Supplementary note: sequence changes in a 78-residue minibinder against a putative enoyl-CoA hydratase

The target was putative enoyl-CoA hydratase 1 from Pseudomonadota; the chain used may be a single domain of it. Enzymes of this family add water across the double bond of enoyl-CoA thioesters. All structures and outcomes described here were computed; the changes in binding are predictions, and none was measured.

Target sequence: MSDTIHYQDAEGLKKLISPELGAWSPSVKVTQDMINQFAELSGDRMWLHVDVERCKTQSPFGGKTIAHGFLLLSMISRFQTLPDVSTIVTGYRHMMNYGSDKLRFLNPVVVDSEIRARSRIKDIEVANGKTKVTSETELAAVGSDKPALIYEMAFVFV

Starting design: GAAQARQQFANAKEMFAEYGPKSYMAVMVAEAYINNLEKELEQMKKDGNASPKEYEEMKKVLDEMKAYLEEQYKKANQ

Here is the predicted structure of the unmutated complex.
């Protein structure tokens, strides 16, 4: 009760904004089985994702297959690196997934890598009876200084 | 080595023949081959043990592969 903020309370909501990404989540291993299932689901069966034998001689990524960028994006919800704003924010009629103004696939993730994520609330805009909350998430392989992807996701409360 | 570089260039040409010049995957793999080869050539300079002939042959393949990729970019933009 006392830990909630009305969706139109601009000052209260601004306190959720962080200038820095939070702590890294626990890691998740990206397996060939996961990649194969996503290939079947999506229809993207390019050899670099699924052809283990061809990759041994032709993959420039250590002779290994790589995960689809969209598989990695779809896995972001597994990490739960943000507070559940739908329970912290109150007084709205409904909440909508607004989408994204920024998605970058920056570095490939080879099979059997451990991946992890960190996030922040980047921005909040309260105007015209609407509140837009923008989060930023970075996903990276354990042991790498380079992100695999950067994604900004927004929700709108009305 | 030079033999490996020649095989990688052959692989890149095969991918572009199979998937076309607009294929994101073919471009990404070819660019990765180029990047890996550039790193290998830099390391050979630092080590001082590399054959000058091997170095020059690899450099020739690298230059040819870059030119080939640039040709594919032009085809993709037609």
């Amino acid at each position: 009760m006392s830990d909630t903020i009305h969706y139109q309370d601009a000052e209260g909501l601004k306190k959720l904004i962080s200038p820095e990404l939070g702590a890294w989540s626990p890691s998740v291993k990206v397996t060939q089985d996961m990649i194969n299932q996503f290939a079947e689901l999506s229809g993207d069966r390019m050899w670099l994702h699924v052809d283990v034998e061809r990759c041994k001689t032709q993959s420039p990524f250590g002779g290994k297959t790589i995960a689809h960028g969209f598989l990695l994006l779809s896995m972001i919800s597994r990490f739960q690196t943000l507070p559940d704003v739908s329970t912290i924010v109150t007084g709205y009629r409904h909440m909508m997934n607004y989408g994204s103004d920024k998605l970058r696939f920056l570095n490939p993730v080879v099979v059997d890598s451990e991946i992890r994520a960190r996030s922040r609330i980047k921005d909040i805009e309260v105007a015209n009876g609407k509140t837009k909350v923008t989060s930023e998430t970075e996903l990276a392989a354990v042991g790498s200084d380079k992100p695999a992807l950067i994604y900004e996701m927004a929700f709108v409360f009305v | 080595g030079a033999a490996q570089a020649r095989q990688q260039f052959a692989n890149a040409k095969e991918m572009f023949a199979e998937y076309g010049p607009k294929s994101y995957m073919a471009v990404m793999v070819a660019e990765a081959y180029i990047n890996n080869l550039e790193k290998e050539l830099e390391q050979m300079k630092k080590d001082g043990n590399a054959s000058p002939k091997e170095y020059e042959e690899m450099k020739k393949v690298l230059d040819e592969m870059k030119a080939y990729l640039e040709e594919q970019y032009k085809k993709a933009n037609q």

The starting design was a three-helix minibinder that met the target through helices 1 and 2. On helix 1, the binder's N11 lay against target Q58, M15 against W47, and Y19 against M46 and W47, while E18 formed a salt bridge with target R54. On helix 2, M25 covered target M46, L48 and H49, M28 met F61, and V29 and A32 sat against P60, with A32 also reaching F61. Further along that helix, Y33 hydrogen-bonded to the backbone of Q58 and rested on P60, and N36 hydrogen-bonded to the backbone of P60. The surface being covered was thus largely hydrophobic, with a positive charge at R54 and exposed backbone near Q58 and P60. Each variant below was built on the working design, meaning the best design found up to that point.

The first variant combined three mutations: Q to E at position 8 (helix 1), K to S at position 22 (the loop between helices 1 and 2) and M to K at position 28 (helix 2). A quick pass on this combination suggested that it helps binding, and it became the working design. Positions 8 and 22 had no steady target contact before or after. At position 28, contact with target F61 gave way to a hydrogen bond to the backbone of L106 and contact with P108. The whole pose also shifted: Q4 gained a hydrogen bond to the backbone of T57, and N11 gained one to R54. Lysine probably suited the polar backbone at L106, but the three mutations were not separated, so none can be credited alone.

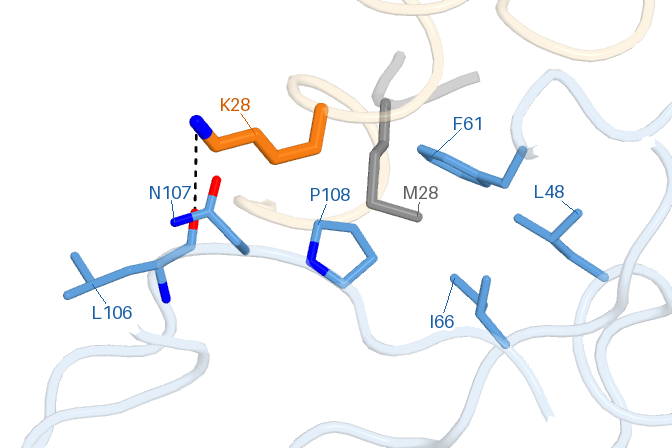
M to K at position 28, with target residues L48, F61, I66, L106, N107 and P108 (old side chain gray, new one orange, target residues blue). Only one of the repeated predictions is pictured each time, with dashes for its possible hydrogen bonds; only those that persist from model to model count as bonds in the text.

The next variant carried M to L at position 25, on helix 2. It behaved as an improved binder in the predictions, and leucine was carried forward. Methionine had been resting on target I66 in the shifted pose, and leucine kept that same contact. The change swapped one hydrophobic side chain for a more compact, branched one, which may simply fill the space beside I66 better; the listed contacts do not show the difference directly.

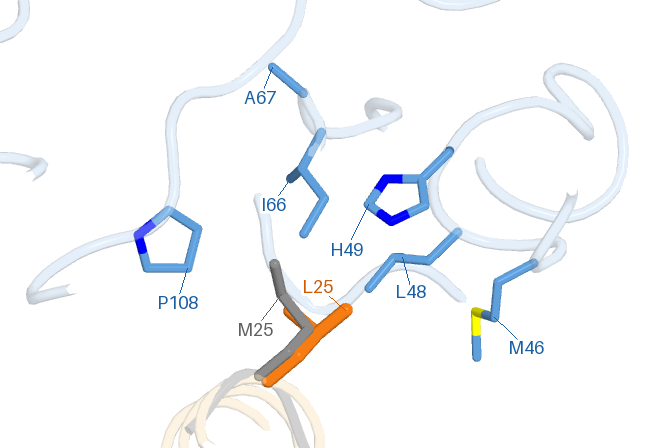
M to L at position 25, with target residues M46, L48, H49, I66, A67 and P108.

The same swap was then made on helix 1, M to L at position 15. The predicted interface was likely equal to that of the working design, which kept its methionine. Both side chains lay against target M46, although L25 no longer held its contact with I66 in this model. The two residues are similar in size and both hydrophobic, so this patch probably accepts either.

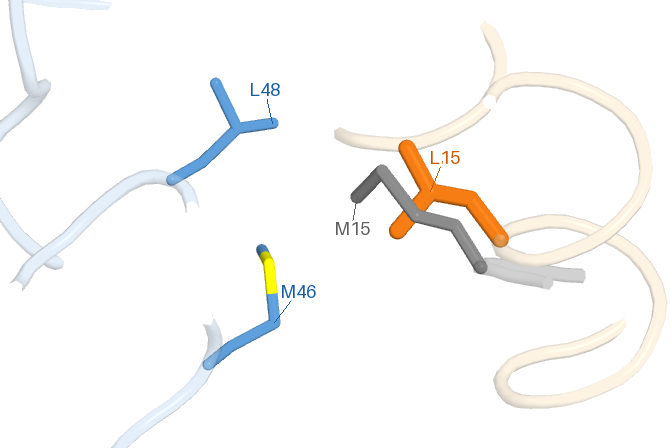
M to L at position 15, with target residues M46 and L48.

Y to F at position 68 removed a hydroxyl from helix 3, away from the target. Introduced into the working design, it produced a predicted loss in binding, and tyrosine stayed. Neither side chain had a steady target contact, so the interface does not explain the result. An effect within the binder itself is possible but was not shown.

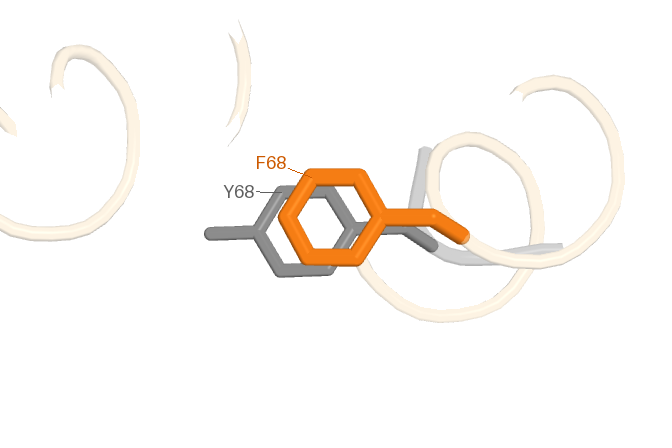
Y to F at position 68, where no target residue is close enough to be drawn.

A to G at position 32, on helix 2, took away a single methyl group. What this variant does to binding, relative to the working design, is reduce it, according to the prediction, and alanine was kept. A32 had sat against target P60 and F61; glycine was left with only a faint contact to P60, and N11 lost its contact with W47. The likely reason is the loss of that small hydrophobic surface.

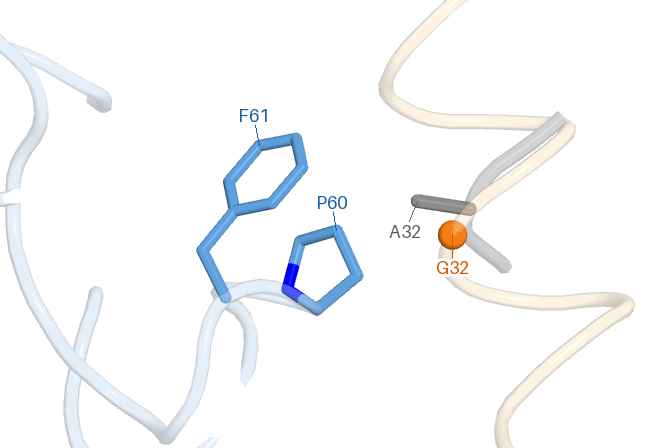
A to G at position 32, with target residues P60 and F61.

Another triple variant brought together E to K at position 14 (helix 1), L to V at position 25 and N to H at position 36 (both helix 2). What this combination does, basically, is reduce binding, by a large predicted margin, and it was not carried forward. In the working design, E14 formed a salt bridge with target R54, L25 lay against I66 and N36 hydrogen-bonded to the backbone of P60. The variant gave no reliable model, so its new contacts cannot be read. Putting lysine opposite R54 would set two positive charges near each other, a plausible contributor, but the three effects were not separated.

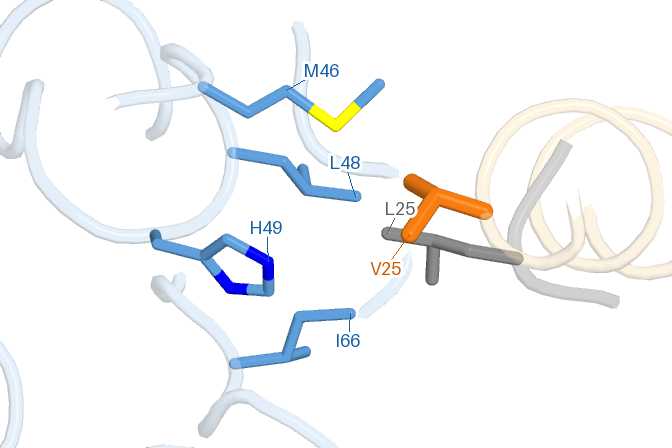
L to V at position 25, with target residues M46, L48, H49 and I66.

E to L at position 14, M to Y at position 15 and Y to V at position 33 were also tried together. A quick pass suggested that the set hurts binding badly, and the working design stood. Before the change, E14 paired with target R54, M15 lay against M46, and Y33 both hydrogen-bonded to the backbone of Q58 and rested on P60. The new arrangement could not be modelled with confidence. Neither leucine nor valine can replace the polar interactions lost at 14 and 33, which may account for part of the drop, though no single mutation can be blamed.

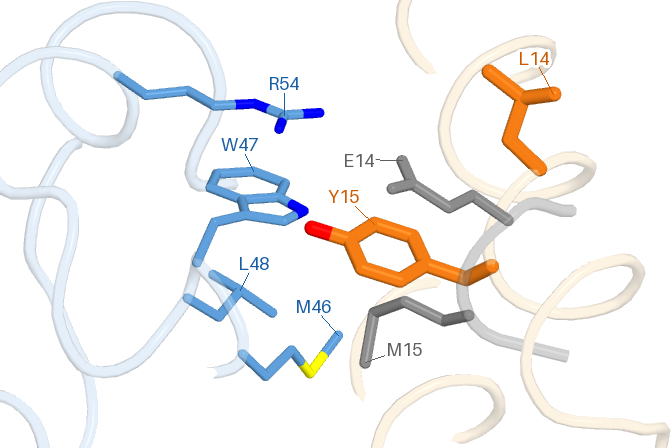
M to Y at position 15 and E to L at position 14, with target residues M46, W47, L48 and R54.

K to E at position 28 reversed the charge of one helix 2 side chain. The variant behaved as a compromised binder in the predictions, and lysine was retained. K28 had hydrogen-bonded to the backbone of target L106 and lain against P108; glutamate made only weak contact with F61, L106 and P108. V29 gained contact with P60, without rescuing the result. The loss probably reflects a poorer match between a negative side chain and the backbone that lysine had engaged.

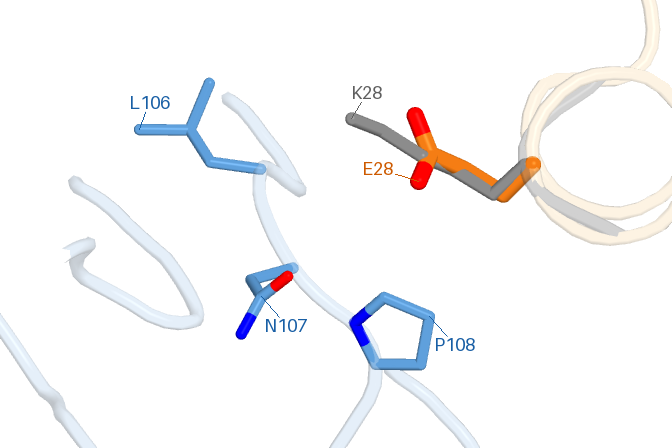
K to E at position 28, with target residues L106, N107 and P108.

The next combination was Q to L at position 4 (helix 1) with Y to L at position 24 and Y to G at position 33 (both helix 2). Its predicted interface was likely much worse than that of the working design, which remained in place. Q4 lost its hydrogen bond to the backbone of target T57. At 24, leucine kept contact with F105 but not L106, and at 33, glycine lost the hydrogen bond to the backbone of Q58 and most of the contact with P60. Q7 gained contact with Q58. The likely cause is the combined loss of polar and aromatic side chains; their shares are unknown.

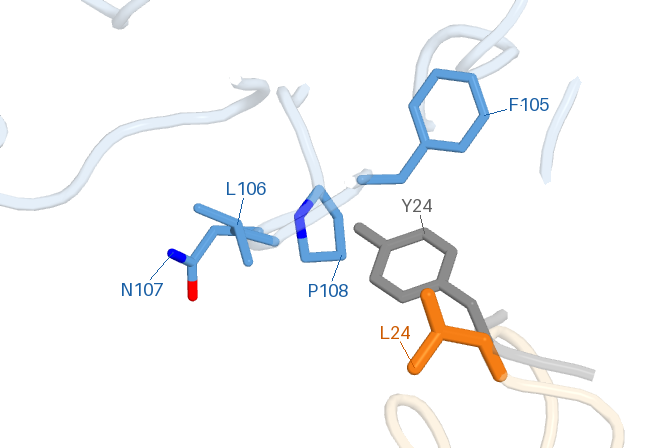
Y to L at position 24, with target residues F105, L106, N107 and P108.

E to Q at position 14 kept the side chain's size nearly constant but removed its charge. Introduced into the working design, it produced a predicted loss in binding, so glutamate stayed. The salt bridge with target R54 was replaced by slight contact with the same residue. Because the two side chains are so similar in size, the missing negative charge is the probable reason.

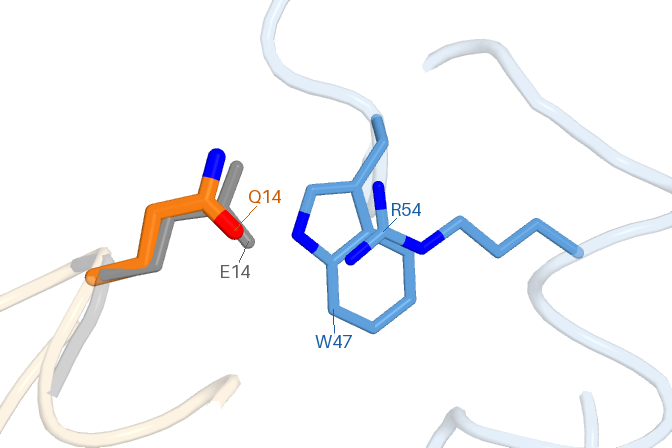
E to Q at position 14, with target residues W47 and R54.

Y to Q at position 19 (helix 1) was combined with Y to K at position 24 and V to P at position 29 (both helix 2). What this variant does to binding, relative to the working design, is reduce it greatly, as predicted, and none of the three was kept. Glutamine still touched target M46, and proline touched L48 as well as F61, where valine had met F61 alone. Lysine at 24, however, lost the contacts tyrosine had made with F105 and L106, and L25 came away from I66. Proline is also a poor fit within a helix, a likely contributor, though the mutations cannot be ranked.

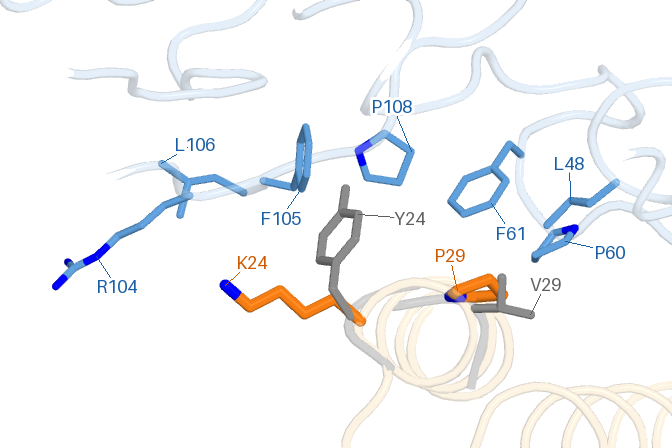
V to P at position 29 and Y to K at position 24, with target residues L48, P60, F61, R104, F105, L106 and P108.

Y to K at position 73 changed an aromatic residue on helix 3, away from the target, to a charged one. What it does, basically, is boost predicted binding, and lysine joined the working design. Neither residue had a steady target contact, and M15 even lost its contact with M46. The contacts therefore do not explain the gain.

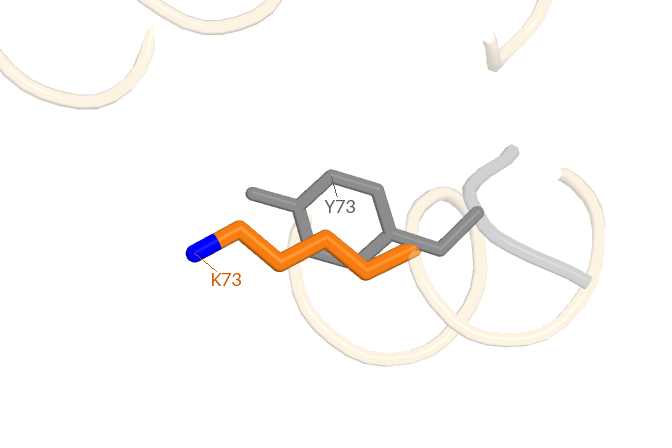
Y to K at position 73, where no target residue is close enough to be drawn.

K to E at position 28 was tested again, now with V to T at position 29 and N to V at position 36, all on helix 2. A quick pass suggested that the trio hurts binding, and the working design was unchanged. K28 had hydrogen-bonded to target N107 and touched P108; glutamate kept only the latter. Threonine held F61 and added P60, but valine at 36 lost the hydrogen bond to the backbone of P60. M15 gained M46 and L48, and Y19 gained a hydrogen bond to D44, while L25 lost I66. The lost polar contacts at 28 and 36 probably outweighed these gains, in proportions that remain open.

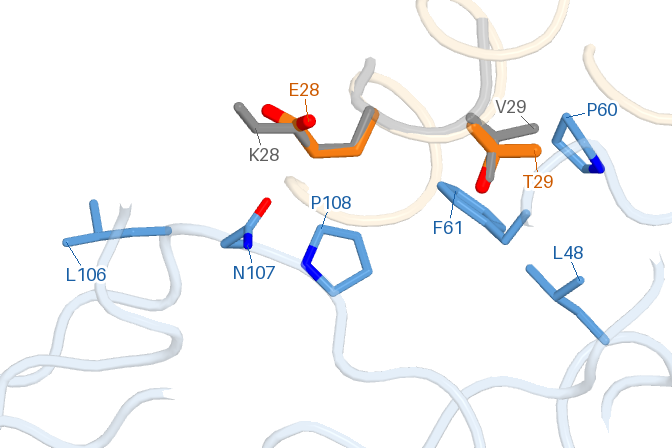
K to E at position 28 and V to T at position 29, with target residues L48, P60, F61, L106, N107 and P108.

K to R at position 28 preserved the positive charge. The variant behaved as a binder equivalent to the working design in the predictions, and lysine was kept. Arginine hydrogen-bonded to the backbone of target L106 where lysine had bonded to N107, and both touched P108. Either long, positively charged side chain appears able to serve here.

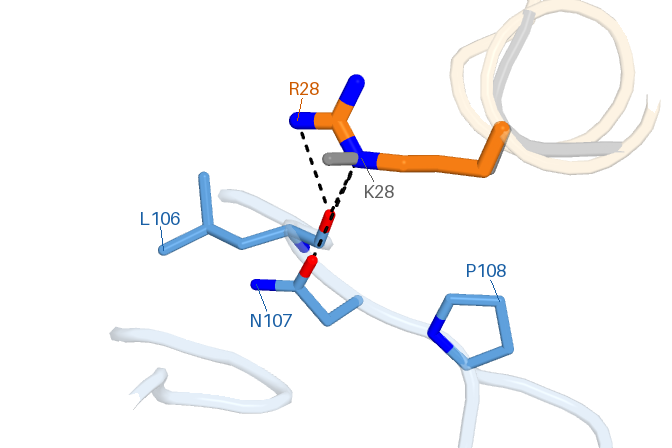
K to R at position 28, with target residues L106, N107 and P108.

L to E at position 25, K to D at position 28 and A to V at position 32 placed two acids and a larger hydrophobic residue on helix 2. The predicted interface was likely far worse than that of the working design, and the set was dropped. E25 lost target I66 and, despite a hydrogen bond to H49, came near the like charge of D44. D28 had no steady contact, while V32 still met P60 and F61. New contacts from M15 and E18 did not compensate, and the N36 bond to the backbone of P60 was lost. Charge repulsion near D44 is a plausible part of the cause, but the mutations were not separated.

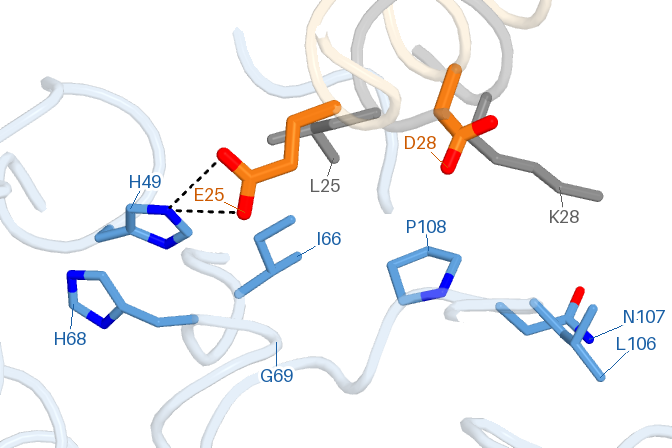
L to E at position 25 and K to D at position 28, with target residues H49, I66, H68, G69, L106, N107 and P108.

E to I at position 14 replaced the charged residue with a hydrophobic one. Introduced into the working design, it produced a predicted loss in binding, and glutamate was kept. The salt bridge with target R54 disappeared and isoleucine found no steady contact of its own. M15 regained M46, but N11 lost W47. An uncharged side chain cannot pair with R54, which probably explains the drop.

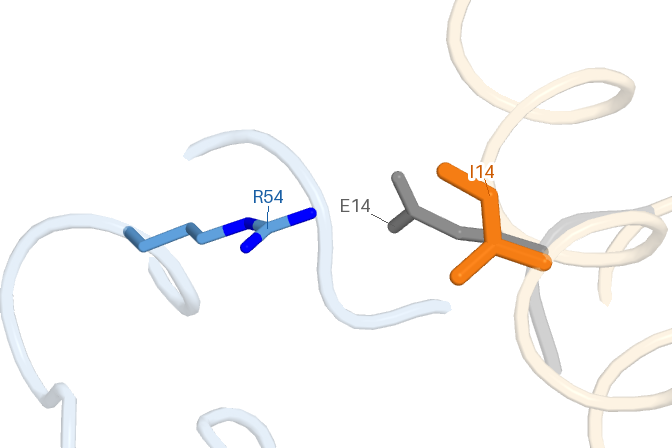
E to I at position 14, with target residue R54.

The best design overall was therefore the working design that gained K73, with E8, S22, L25 and K28 also differing from the start. It was predicted to bind far better than the starting design, and its interface was modelled with confidence.

Final design: GAAQARQEFANAKEMFAEYGPSSYLAVKVAEAYINNLEKELEQMKKDGNASPKEYEEMKKVLDEMKAYLEEQKKKANQ

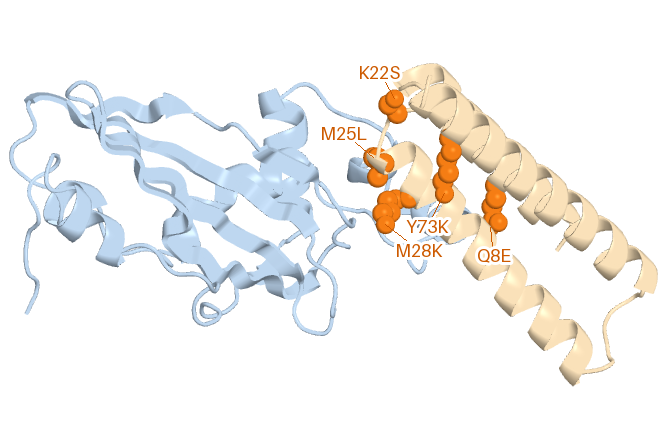
The whole final complex, with the target pale blue, the binder pale orange and the side chains that differ from the start shown as orange spheres.

Taken together, the predictions favor a binder that covers this target's hydrophobic surface while answering its few polar features. The clearest requirement is a negative charge at position 14 to pair with target R54: glutamine and isoleucine each cost predicted binding on their own, and lysine and leucine appeared only in combinations that fell sharply. Position 28 favors a long, positively charged side chain near L106, N107 and P108. Lysine and arginine ranked alike, glutamate alone was worse, and acids there are best avoided.

Position 25 favors leucine over methionine beside I66; valine and glutamate occurred only in much poorer combinations, so their separate costs are uncertain. Position 32 wants at least alanine's small methyl group against P60 and F61, since glycine was worse, while valine remains unresolved. Position 15 accepts methionine or leucine near M46.

The other lessons are more tentative. Tyrosines at 24 and 33, Q4 and N36 make contacts worth keeping, with F105 and L106, with Q58 and P60, and with the backbones of T57 and P60 respectively, but each was changed only alongside other residues. The same holds for Y19 and V29, where proline inside the helix looks especially risky. Finally, positions 68 and 73 shifted the predictions without touching the target, so residues outside the interface also deserve testing, even when the contacts offer no reason for their effect.